Variants of a nanobody against ribosomal protein uS8

The target is the small ribosomal subunit protein uS8 from Buchnera aphidicola subsp. Cinara cedri: MSMQDPIADMITCIRNGQFSNKIFVIVPFSRLKENIVKVLKFEGYIINYKIKKNNNKVLKIFLKYFNGKSVIENIKRISRPSLRRYCNKRNLPIVMNNLGIAIISTSRGVMTDRIAREKGLGGEIICYVD
The starting binder is a nanobody, numbered here sequentially along its chain: EVQLAESGGGLVEPGGSLRLSCAASGRTSSIFLMGWGRQAPGKQRELVATISRGGITAYVDSVKGRFTISRDNAKNTVYLQMNSLKPEDTAVYYCNADDDSPSEDDDESWGQGTQVTVSS

Co-folded model of the target and the binder:
Amino acid sequence: MSMQDPIADMITCIRNGQFSNKIFVIVPFSRLKENIVKVLKFEGYIINYKIKKNNNKVLKIFLKYFNGKSVIENIKRISRPSLRRYCNKRNLPIVMNNLGIAIISTSRGVMTDRIAREKGLGGEIICYVD
Amino acid sequence: EVQLAESGGGLVEPGGSLRLSCAASGRTSSIFLMGWGRQAPGKQRELVATISRGGITAYVDSVKGRFTISRDNAKNTVYLQMNSLKPEDTAVYYCNADDDSPSEDDDESWGQGTQVTVSS
Repeated sequence: MSMQDPIADMITCIRNGQFSNKIFVIVPFSRLKENIVKVLKFEGYIINYKIKKNNNKVLKIFLKYFNGKSVIENIKRISRPSLRRYCNKRNLPIVMNNLGIAIISTSRGVMTDRIAREKGLGGEIICYVD
Repeated sequence: EVQLAESGGGLVEPGGSLRLSCAASGRTSSIFLMGWGRQAPGKQRELVATISRGGITAYVDSVKGRFTISRDNAKNTVYLQMNSLKPEDTAVYYCNADDDSPSEDDDESWGQGTQVTVSS
């Protein structure tokens, strides 16, 4: 049983890619992964992403650096299959005094803690990014 | 829809320098990233340097500090300044453009390549 947490695997791939100063990383595609990287792109943590359909559908993620340092300083998986982590609209997380973000899976889609707060939504806490 | 024209390759001694150019033409308005890849004999093509529309650069470790990518937006041209060249830099260098088209059907474009040979 490999890949029991594909989101954690993507996060590790991004982290390892940044340590190796890679221009991009490639992970197996899923709709949830795409929605997460859309948030990362919109918030300025990655340059862009692309979906490729060669043999298998993959997600190509272009990593972002500034002055030789990765723009993502920390990215941490919060909810895991073995222990899901949720919040409601009243206890949405605040990451690094709002200098970072939490990515939340809500009934209205994947979004940041700020957007979830504006919409009055809770959900599953996917990861923290700063 | 995007055509890429490379120039500037050649033979150079170790420690020498070359400057590659790539002019993009055609449907260039959707390009979000341009860059340079290289393919040494018997190896897979690898991207070595990229520059975004906004000027954000990235480099692989093997060329960081020696190669500099730059862009002239008015001419739709990207340059690769290669300094302190080593024999292991010998490869065909290809210009690359990646566009911001719909996610599942995007095409990237590669030029025809220019040979760079570093030998004494």
The structures and the binding effects described below were all computed, not measured; they are plausible, but they remain predictions.

The first variant carried valine in place of Leu33 and isoleucine in place of Thr50. Leu33, in CDR1, packed against the target's Phe62, and Thr50, in CDR2, sat against the target's Ile23. Probably, the two substitutions together left the binder holding the target less tightly, so the starting design remained the running best. The model offered no reliable placement for either new side chain. Valine is smaller than leucine and may have covered Phe62 less well, though the pair cannot be separated.

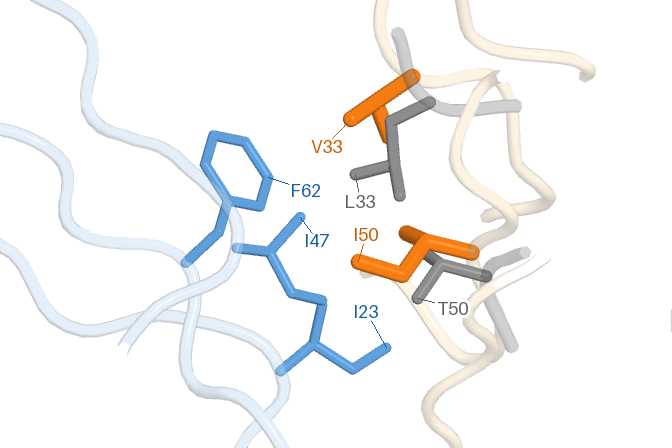
Close-up of valine at 33 and isoleucine at 50 (old side chains gray, new ones orange, target residues blue), with the target's Ile23, Ile47 and Phe62. The close-ups each come from a single predicted structure, whose polar contacts are dashed; the discussion ignores those that don't recur across predictions.

The next variant changed two other CDR2 residues, with valine in place of Ile56 and isoleucine in place of Ala58. Ile56 made only light contact with the target's Lys64 and Tyr65, and Ala58 lay lightly against Ile23 and Tyr65. The pair may have rendered the binder, relative to the running best, less potent at binding the target, and neither was kept. No dependable pose came out of the model. One plausible reason is that valine, shorter than isoleucine, reached the target less well from position 56.

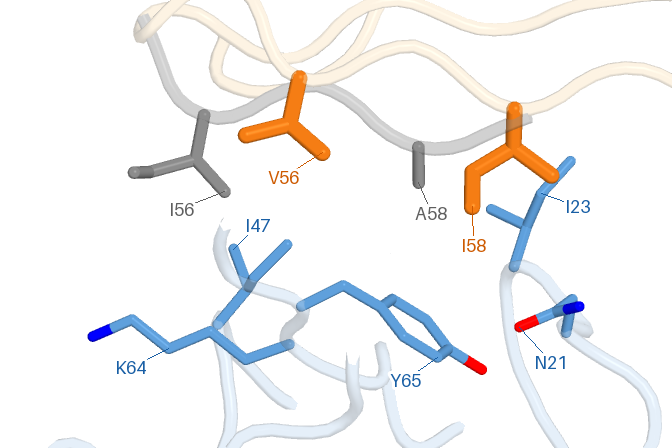
Close-up of valine at 56 and isoleucine at 58, with the target's Asn21, Ile23, Ile47, Lys64 and Tyr65.

Position 33 came up again, this time with phenylalanine in place of Leu33 alongside tryptophan in place of Glu104. Leu33 still packed on the target's Phe62. Glu104, in CDR3, lay along Ile51 and Lys53 and formed salt bridges with Lys53 and Lys57. Against the target, this variant was predicted to perform worse than the running best, which stayed unchanged. Its contacts could not be read with confidence. Both new side chains are bulkier than the old ones, so crowding is a reasonable guess.

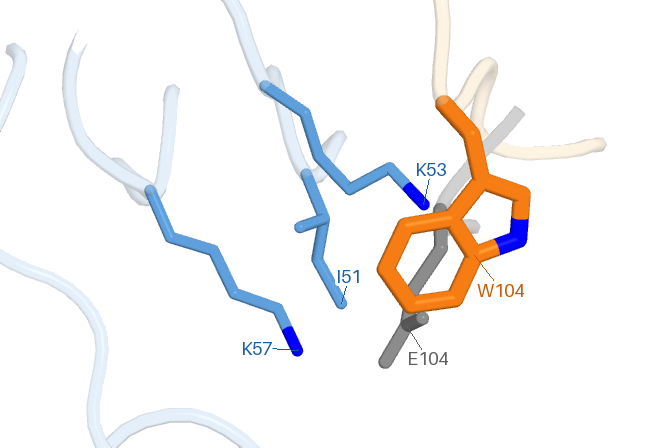
Close-up of tryptophan at 104, laid onto the earlier design's pose, with the target's Ile51, Lys53 and Lys57.

Another variant put serine in place of Leu33 and proline in place of Tyr59. Tyr59, at the end of CDR2, only brushed the target's Asn21, while Leu33 had the same hold on Phe62 as before. Probably, these substitutions left the binder gripping the target less tightly, and both were dropped. The model was again unsure where the new residues sat. Serine is small and polar, and would be expected to offer Phe62 little greasy surface, but proline may have contributed too.

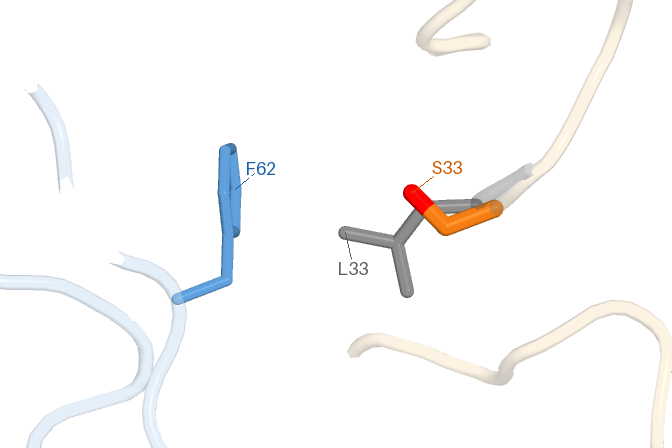
Close-up of serine at 33, laid onto the earlier design's pose, with the target's Phe62.

Methionine in place of Thr50 was then paired with tyrosine in place of Glu104. Thr50 packed on the target's Ile23; Glu104 had its packing on Ile51 and Lys53 and its salt bridges to Lys53 and Lys57. The pair may have made the binder less potent than the running best, which was retained. No trustworthy pose emerged to show what replaced the old contacts. Methionine is considerably longer than threonine and may have fitted poorly against Ile23.

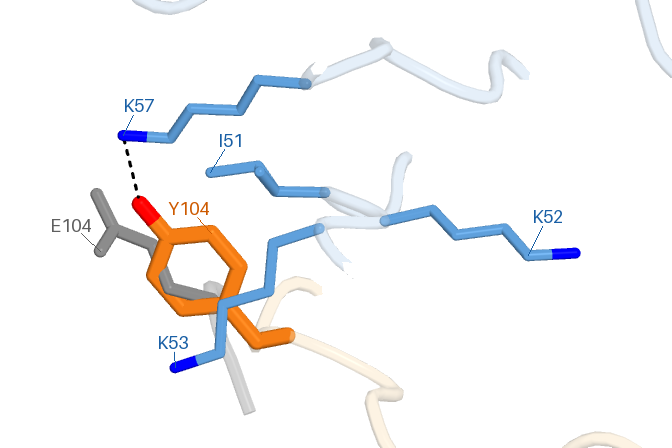
Close-up of tyrosine at 104, with the target's Ile51, Lys52, Lys53 and Lys57.

Two more CDR3 residues changed together, with tyrosine in place of Ser101 and leucine in place of Asp106. Ser101 lightly touched the target's Lys50, and Asp106 formed a salt bridge with Lys52. Against the target, the variant was predicted to fall short of the running best, and neither substitution was carried forward. The new contacts could not be resolved. Leucine has no charge to offer Lys52, which may account for part of the loss.

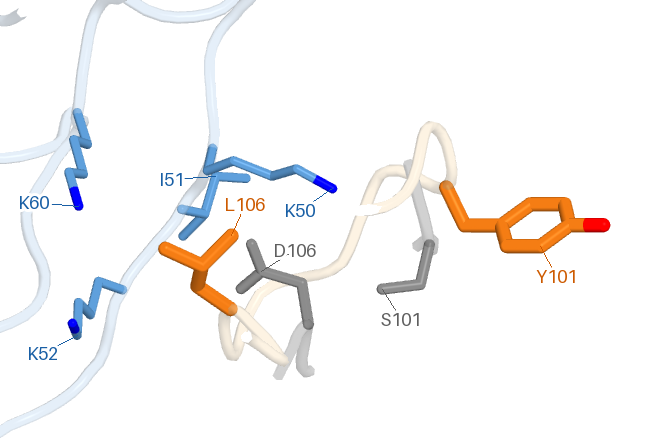
Close-up of tyrosine at 101 and leucine at 106, with the target's Lys50, Ile51, Lys52 and Lys60.

The following variant had tryptophan in place of Asp99 and, once more, tyrosine in place of Glu104. Asp99 held the target's Lys50 through a salt bridge and a backbone hydrogen bond, and Glu104 kept the contacts already described. Probably, this pair left the binder holding the target more tightly, and both substitutions were carried forward. Tyr104 still packed on Ile51 and Lys53, without the salt bridges, while Trp99 only grazed Lys50. Elsewhere, the binder's Ile56 now packed on the target's Ile47 and Lys64, the binder's Lys64 gained a hydrogen bond to the backbone of the target's Gly68, and Glu108 lost a salt bridge to Lys52. The contacts at position 99 do not explain the gain; the firmer CDR2 packing may have helped.

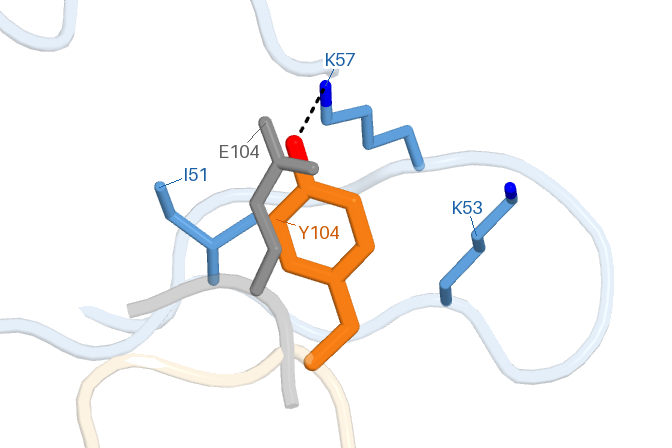
Close-up of tyrosine at 104, with the target's Ile51, Lys53 and Lys57.

On that background, histidine in place of Tyr59 was combined with glutamate in place of Asp100. Tyr59 still only brushed Asn21, and Asp100, in CDR3, hydrogen-bonded to the target's Asn48. The two substitutions may have rendered the binder, relative to the running best, more potent at binding the target, and both were kept. His59 touched Asn21 as lightly as tyrosine had, and Glu100 made only light contact with Lys41 and Asn48. Asp107 also lost its contacts with Lys50, including a salt bridge. Nothing in these contacts accounts for the improvement.

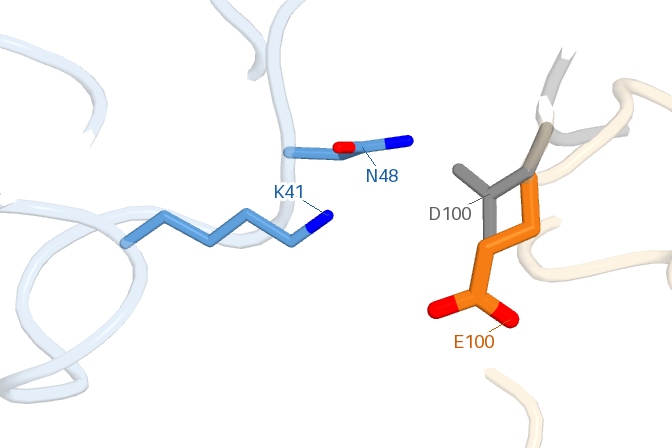
Close-up of glutamate at 100, with the target's Lys41 and Asn48.

Two earlier residues were then restored together: tyrosine in place of His59 and aspartate in place of Trp99. In the running best, His59 lay near Asn21 and Trp99 near Lys50, each in light contact. Against the target, this variant was predicted to perform far worse than the running best, so His59 and Trp99 stayed. The model could not place the restored residues reliably. Aspartate adds a negative charge to a loop already full of them, and their mutual repulsion may have been costly.

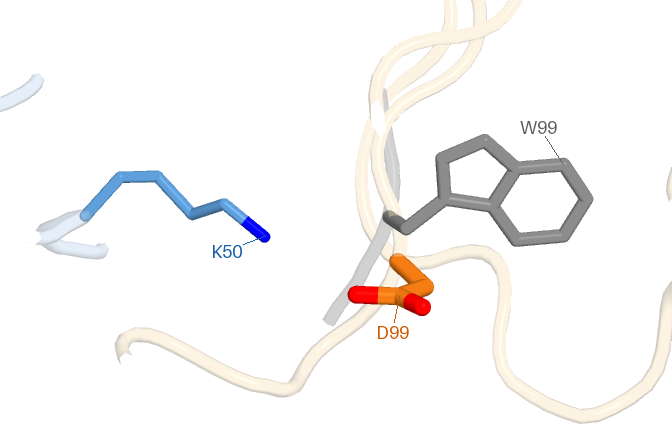
Close-up of aspartate at 99, with the target's Lys50.

Tyrosine in place of His59 was tried again, now with glutamate in place of Tyr104. His59 made its usual slight contact with Asn21, while Tyr104 packed on the target's Ile51 and Lys57 and hydrogen-bonded to Lys57. Probably, the pair left the binder holding the target just as tightly, and the running best was left as it was. Glu104 packed on Ile51 and Lys53 and regained salt bridges to Lys53 and Lys57; Tyr59 still only touched Asn21. Among these lysines, an acid's charge may roughly make up for the lost aromatic ring.

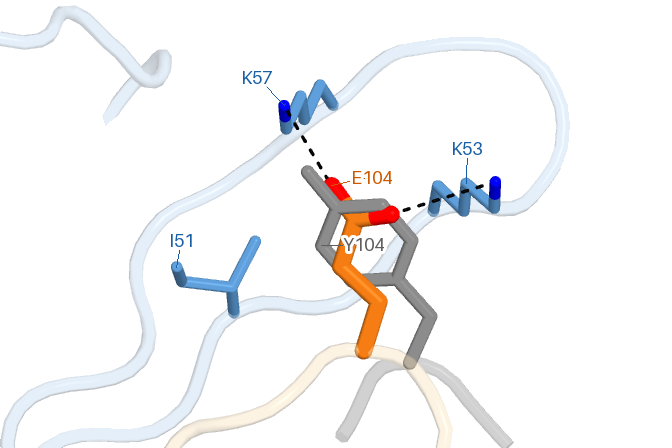
Close-up of glutamate at 104, with the target's Ile51, Lys53 and Lys57.

The next variant combined valine in place of Ile56 with tyrosine in place of Trp99. Ile56 packed on the target's Ile47 and Lys64, and Trp99 lay lightly on Lys50. The pair may have left the binder less potent than the running best, and neither was adopted. Val56 kept Lys64 but lost Ile47, as expected of a shorter side chain. Tyr99 touched Lys50 much as tryptophan had. Asp107 gained a backbone hydrogen bond to Lys50, while the binder's Lys64 lost its bond to the backbone of Gly68.

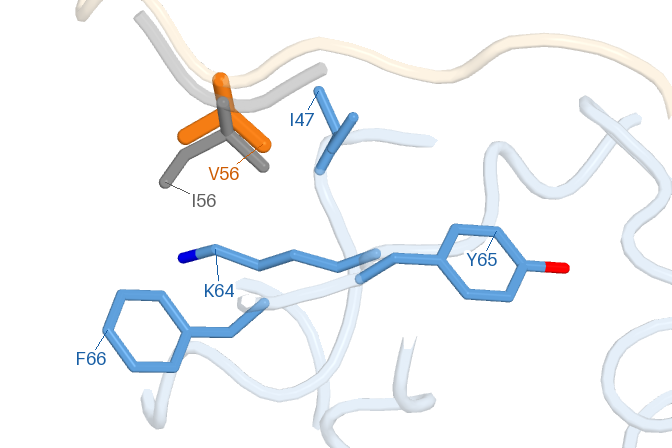
Close-up of valine at 56, with the target's Ile47, Lys64, Tyr65 and Phe66.

Two acids of CDR3 were replaced next, with glycine in place of Asp106 and methionine in place of Glu108. Asp106 lay close to the target's Lys50 and Lys52, and Glu108 close to Lys60, all in light contact. Against the target, the variant was predicted to do far worse than the running best, and both acids were retained. No clear pose was obtained. Removing two negative charges that face lysines is the likeliest reason.

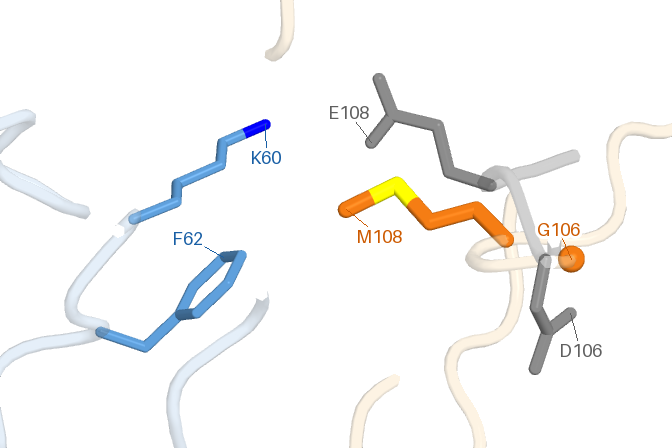
Close-up of glycine at 106 and methionine at 108, with the target's Lys60 and Phe62.

Phenylalanine in place of Ile56 was then paired with aspartate in place of Glu108. Ile56 packed on Ile47 and Lys64 of the target, and Glu108 touched Lys60 only lightly. Probably, these substitutions left the binder holding the target far more tightly, and both were carried forward. Phe56 kept its predecessor's contacts and added Phe66, whereas Asp108 had no lasting contact. The binder's Lys64 gained a hydrogen bond to Asn21, and Asp106 a backbone hydrogen bond to Lys52. The larger aromatic surface at 56 is the likelier source of the gain, though the pair was not separated.

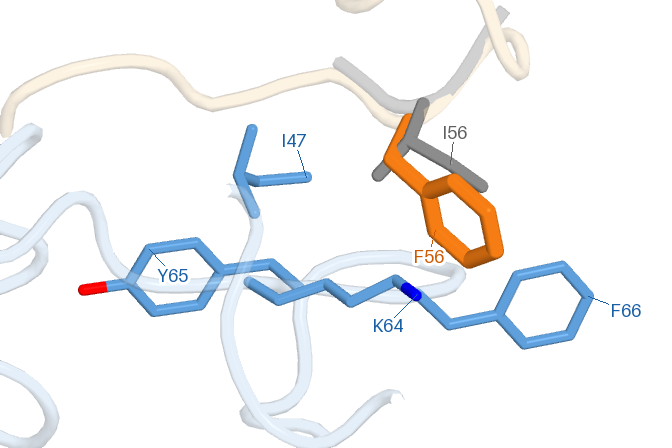
Close-up of phenylalanine at 56, with the target's Ile47, Lys64, Tyr65 and Phe66.

Asparagine in place of Phe56 came with alanine in place of Tyr104. Phe56 covered Ile47, Lys64 and Phe66, and Tyr104 covered Ile51 and Lys53. The two may have rendered the binder less potent than the running best, and Phe56 and Tyr104 stayed. Asn56 lost Phe66 but hydrogen-bonded to the backbone of Tyr65; Ala104 kept only Ile51. New contacts appeared in CDR3, from Glu100 to Asn48, Ser101 to Lys50 and Pro102 to Tyr49, while Phe32 came off Lys50. Both new side chains are smaller, and the lost packing probably outweighed these additions.

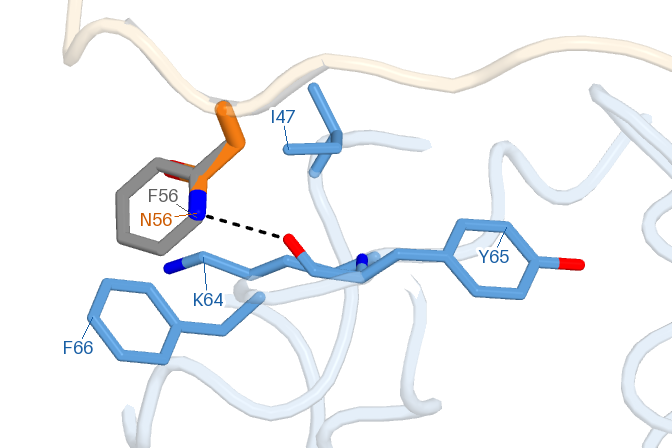
Close-up of asparagine at 56, with the target's Ile47, Lys64, Tyr65 and Phe66.

A further CDR2 variant had alanine in place of Ser52 and tyrosine in place of Phe56. Ser52 packed on the target's Ile47, beside the broader patch under Phe56. Against the target, the variant was predicted to perform on par with the running best, which was kept. Ala52 still packed on Ile47, and Tyr56 on Ile47, Lys64 and Phe66. Tyrosine retains the aromatic ring, which may be what matters here.

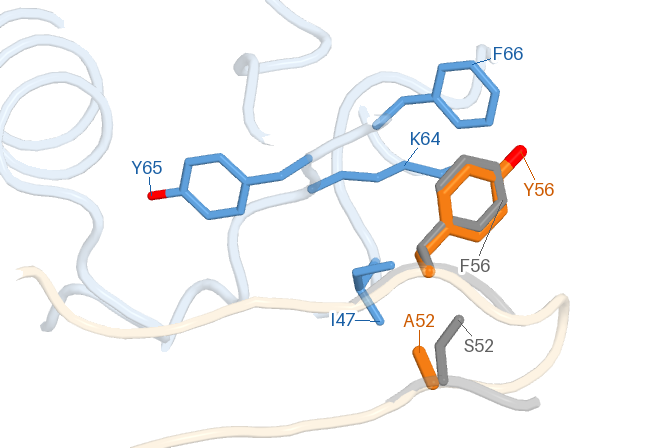
Close-up of alanine at 52 and tyrosine at 56, with the target's Ile47, Lys64, Tyr65 and Phe66.

Lysine in place of Phe56 was combined with serine in place of Asp107. Phe56 had its three packing partners, and Asp107 formed a salt bridge with the target's Lys52. Probably, this pair left the binder holding the target far less tightly, and neither was kept. The model gave no firm placement. Both substitutions shift the binder's charge the wrong way beside a lysine-rich surface, which may explain the size of the loss.

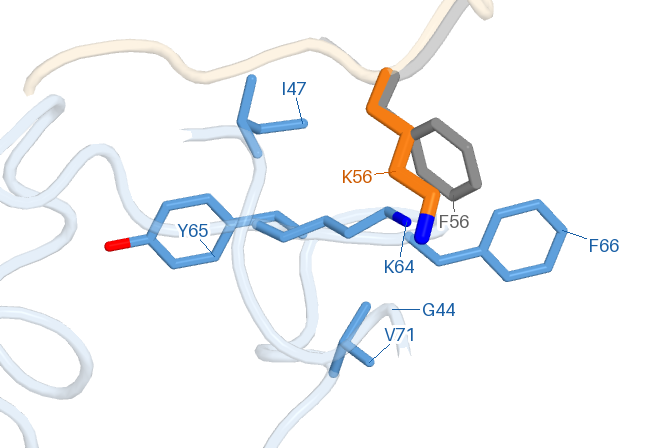
Close-up of lysine at 56, laid onto the earlier design's pose, with the target's Gly44, Ile47, Lys64, Tyr65, Phe66 and Val71.

The best design overall was therefore the one carrying Phe56, His59, Trp99, Glu100, Tyr104 and Asp108, predicted to bind far more tightly than the starting nanobody.
Its sequence is: EVQLAESGGGLVEPGGSLRLSCAASGRTSSIFLMGWGRQAPGKQRELVATISRGGFTAHVDSVKGRFTISRDNAKNTVYLQMNSLKPEDTAVYYCNADWESPSYDDDDSWGQGTQVTVSS

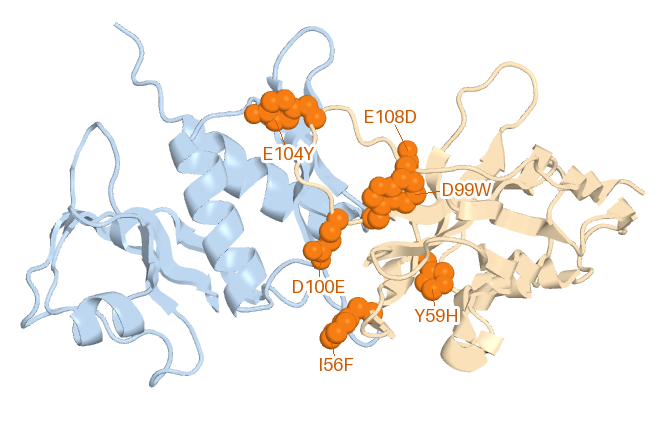
The whole final complex, with the target in pale blue, the binder in pale orange, and the side chains that differ from the start as orange spheres.

What the predictions favor for this target is a greasy, partly aromatic patch from CDR1 and CDR2 beside an acidic CDR3. Position 56 is the clearest case. It favors a large aromatic side chain, phenylalanine or tyrosine, over Ile47, Lys64 and Phe66; valine, asparagine and lysine all appeared in weaker variants. Leucine is the safest choice at 33, against Phe62, since smaller, larger and polar replacements all came with losses. Threonine at 50, against Ile23, is also best left alone, as isoleucine and methionine fared no better. Every one of these changes was made alongside another, so the case at each position is suggestive.

In CDR3, the target's lysines favor keeping acids at 106 and 107, where uncharged replacements came with losses. Position 108 seems to accept either acid, but methionine there was part of a much weaker variant. More negative charge is not always better: tryptophan at 99 looks preferable to aspartate, although its contacts do not show why. Position 104 tolerates tyrosine or glutamate, while alanine and tryptophan appeared only in weaker variants. Position 59 seems to accept tyrosine or histidine. The things to avoid are shrinking the greasy contacts, crowding positions 33 and 50, and placing positive charge near the target's lysines.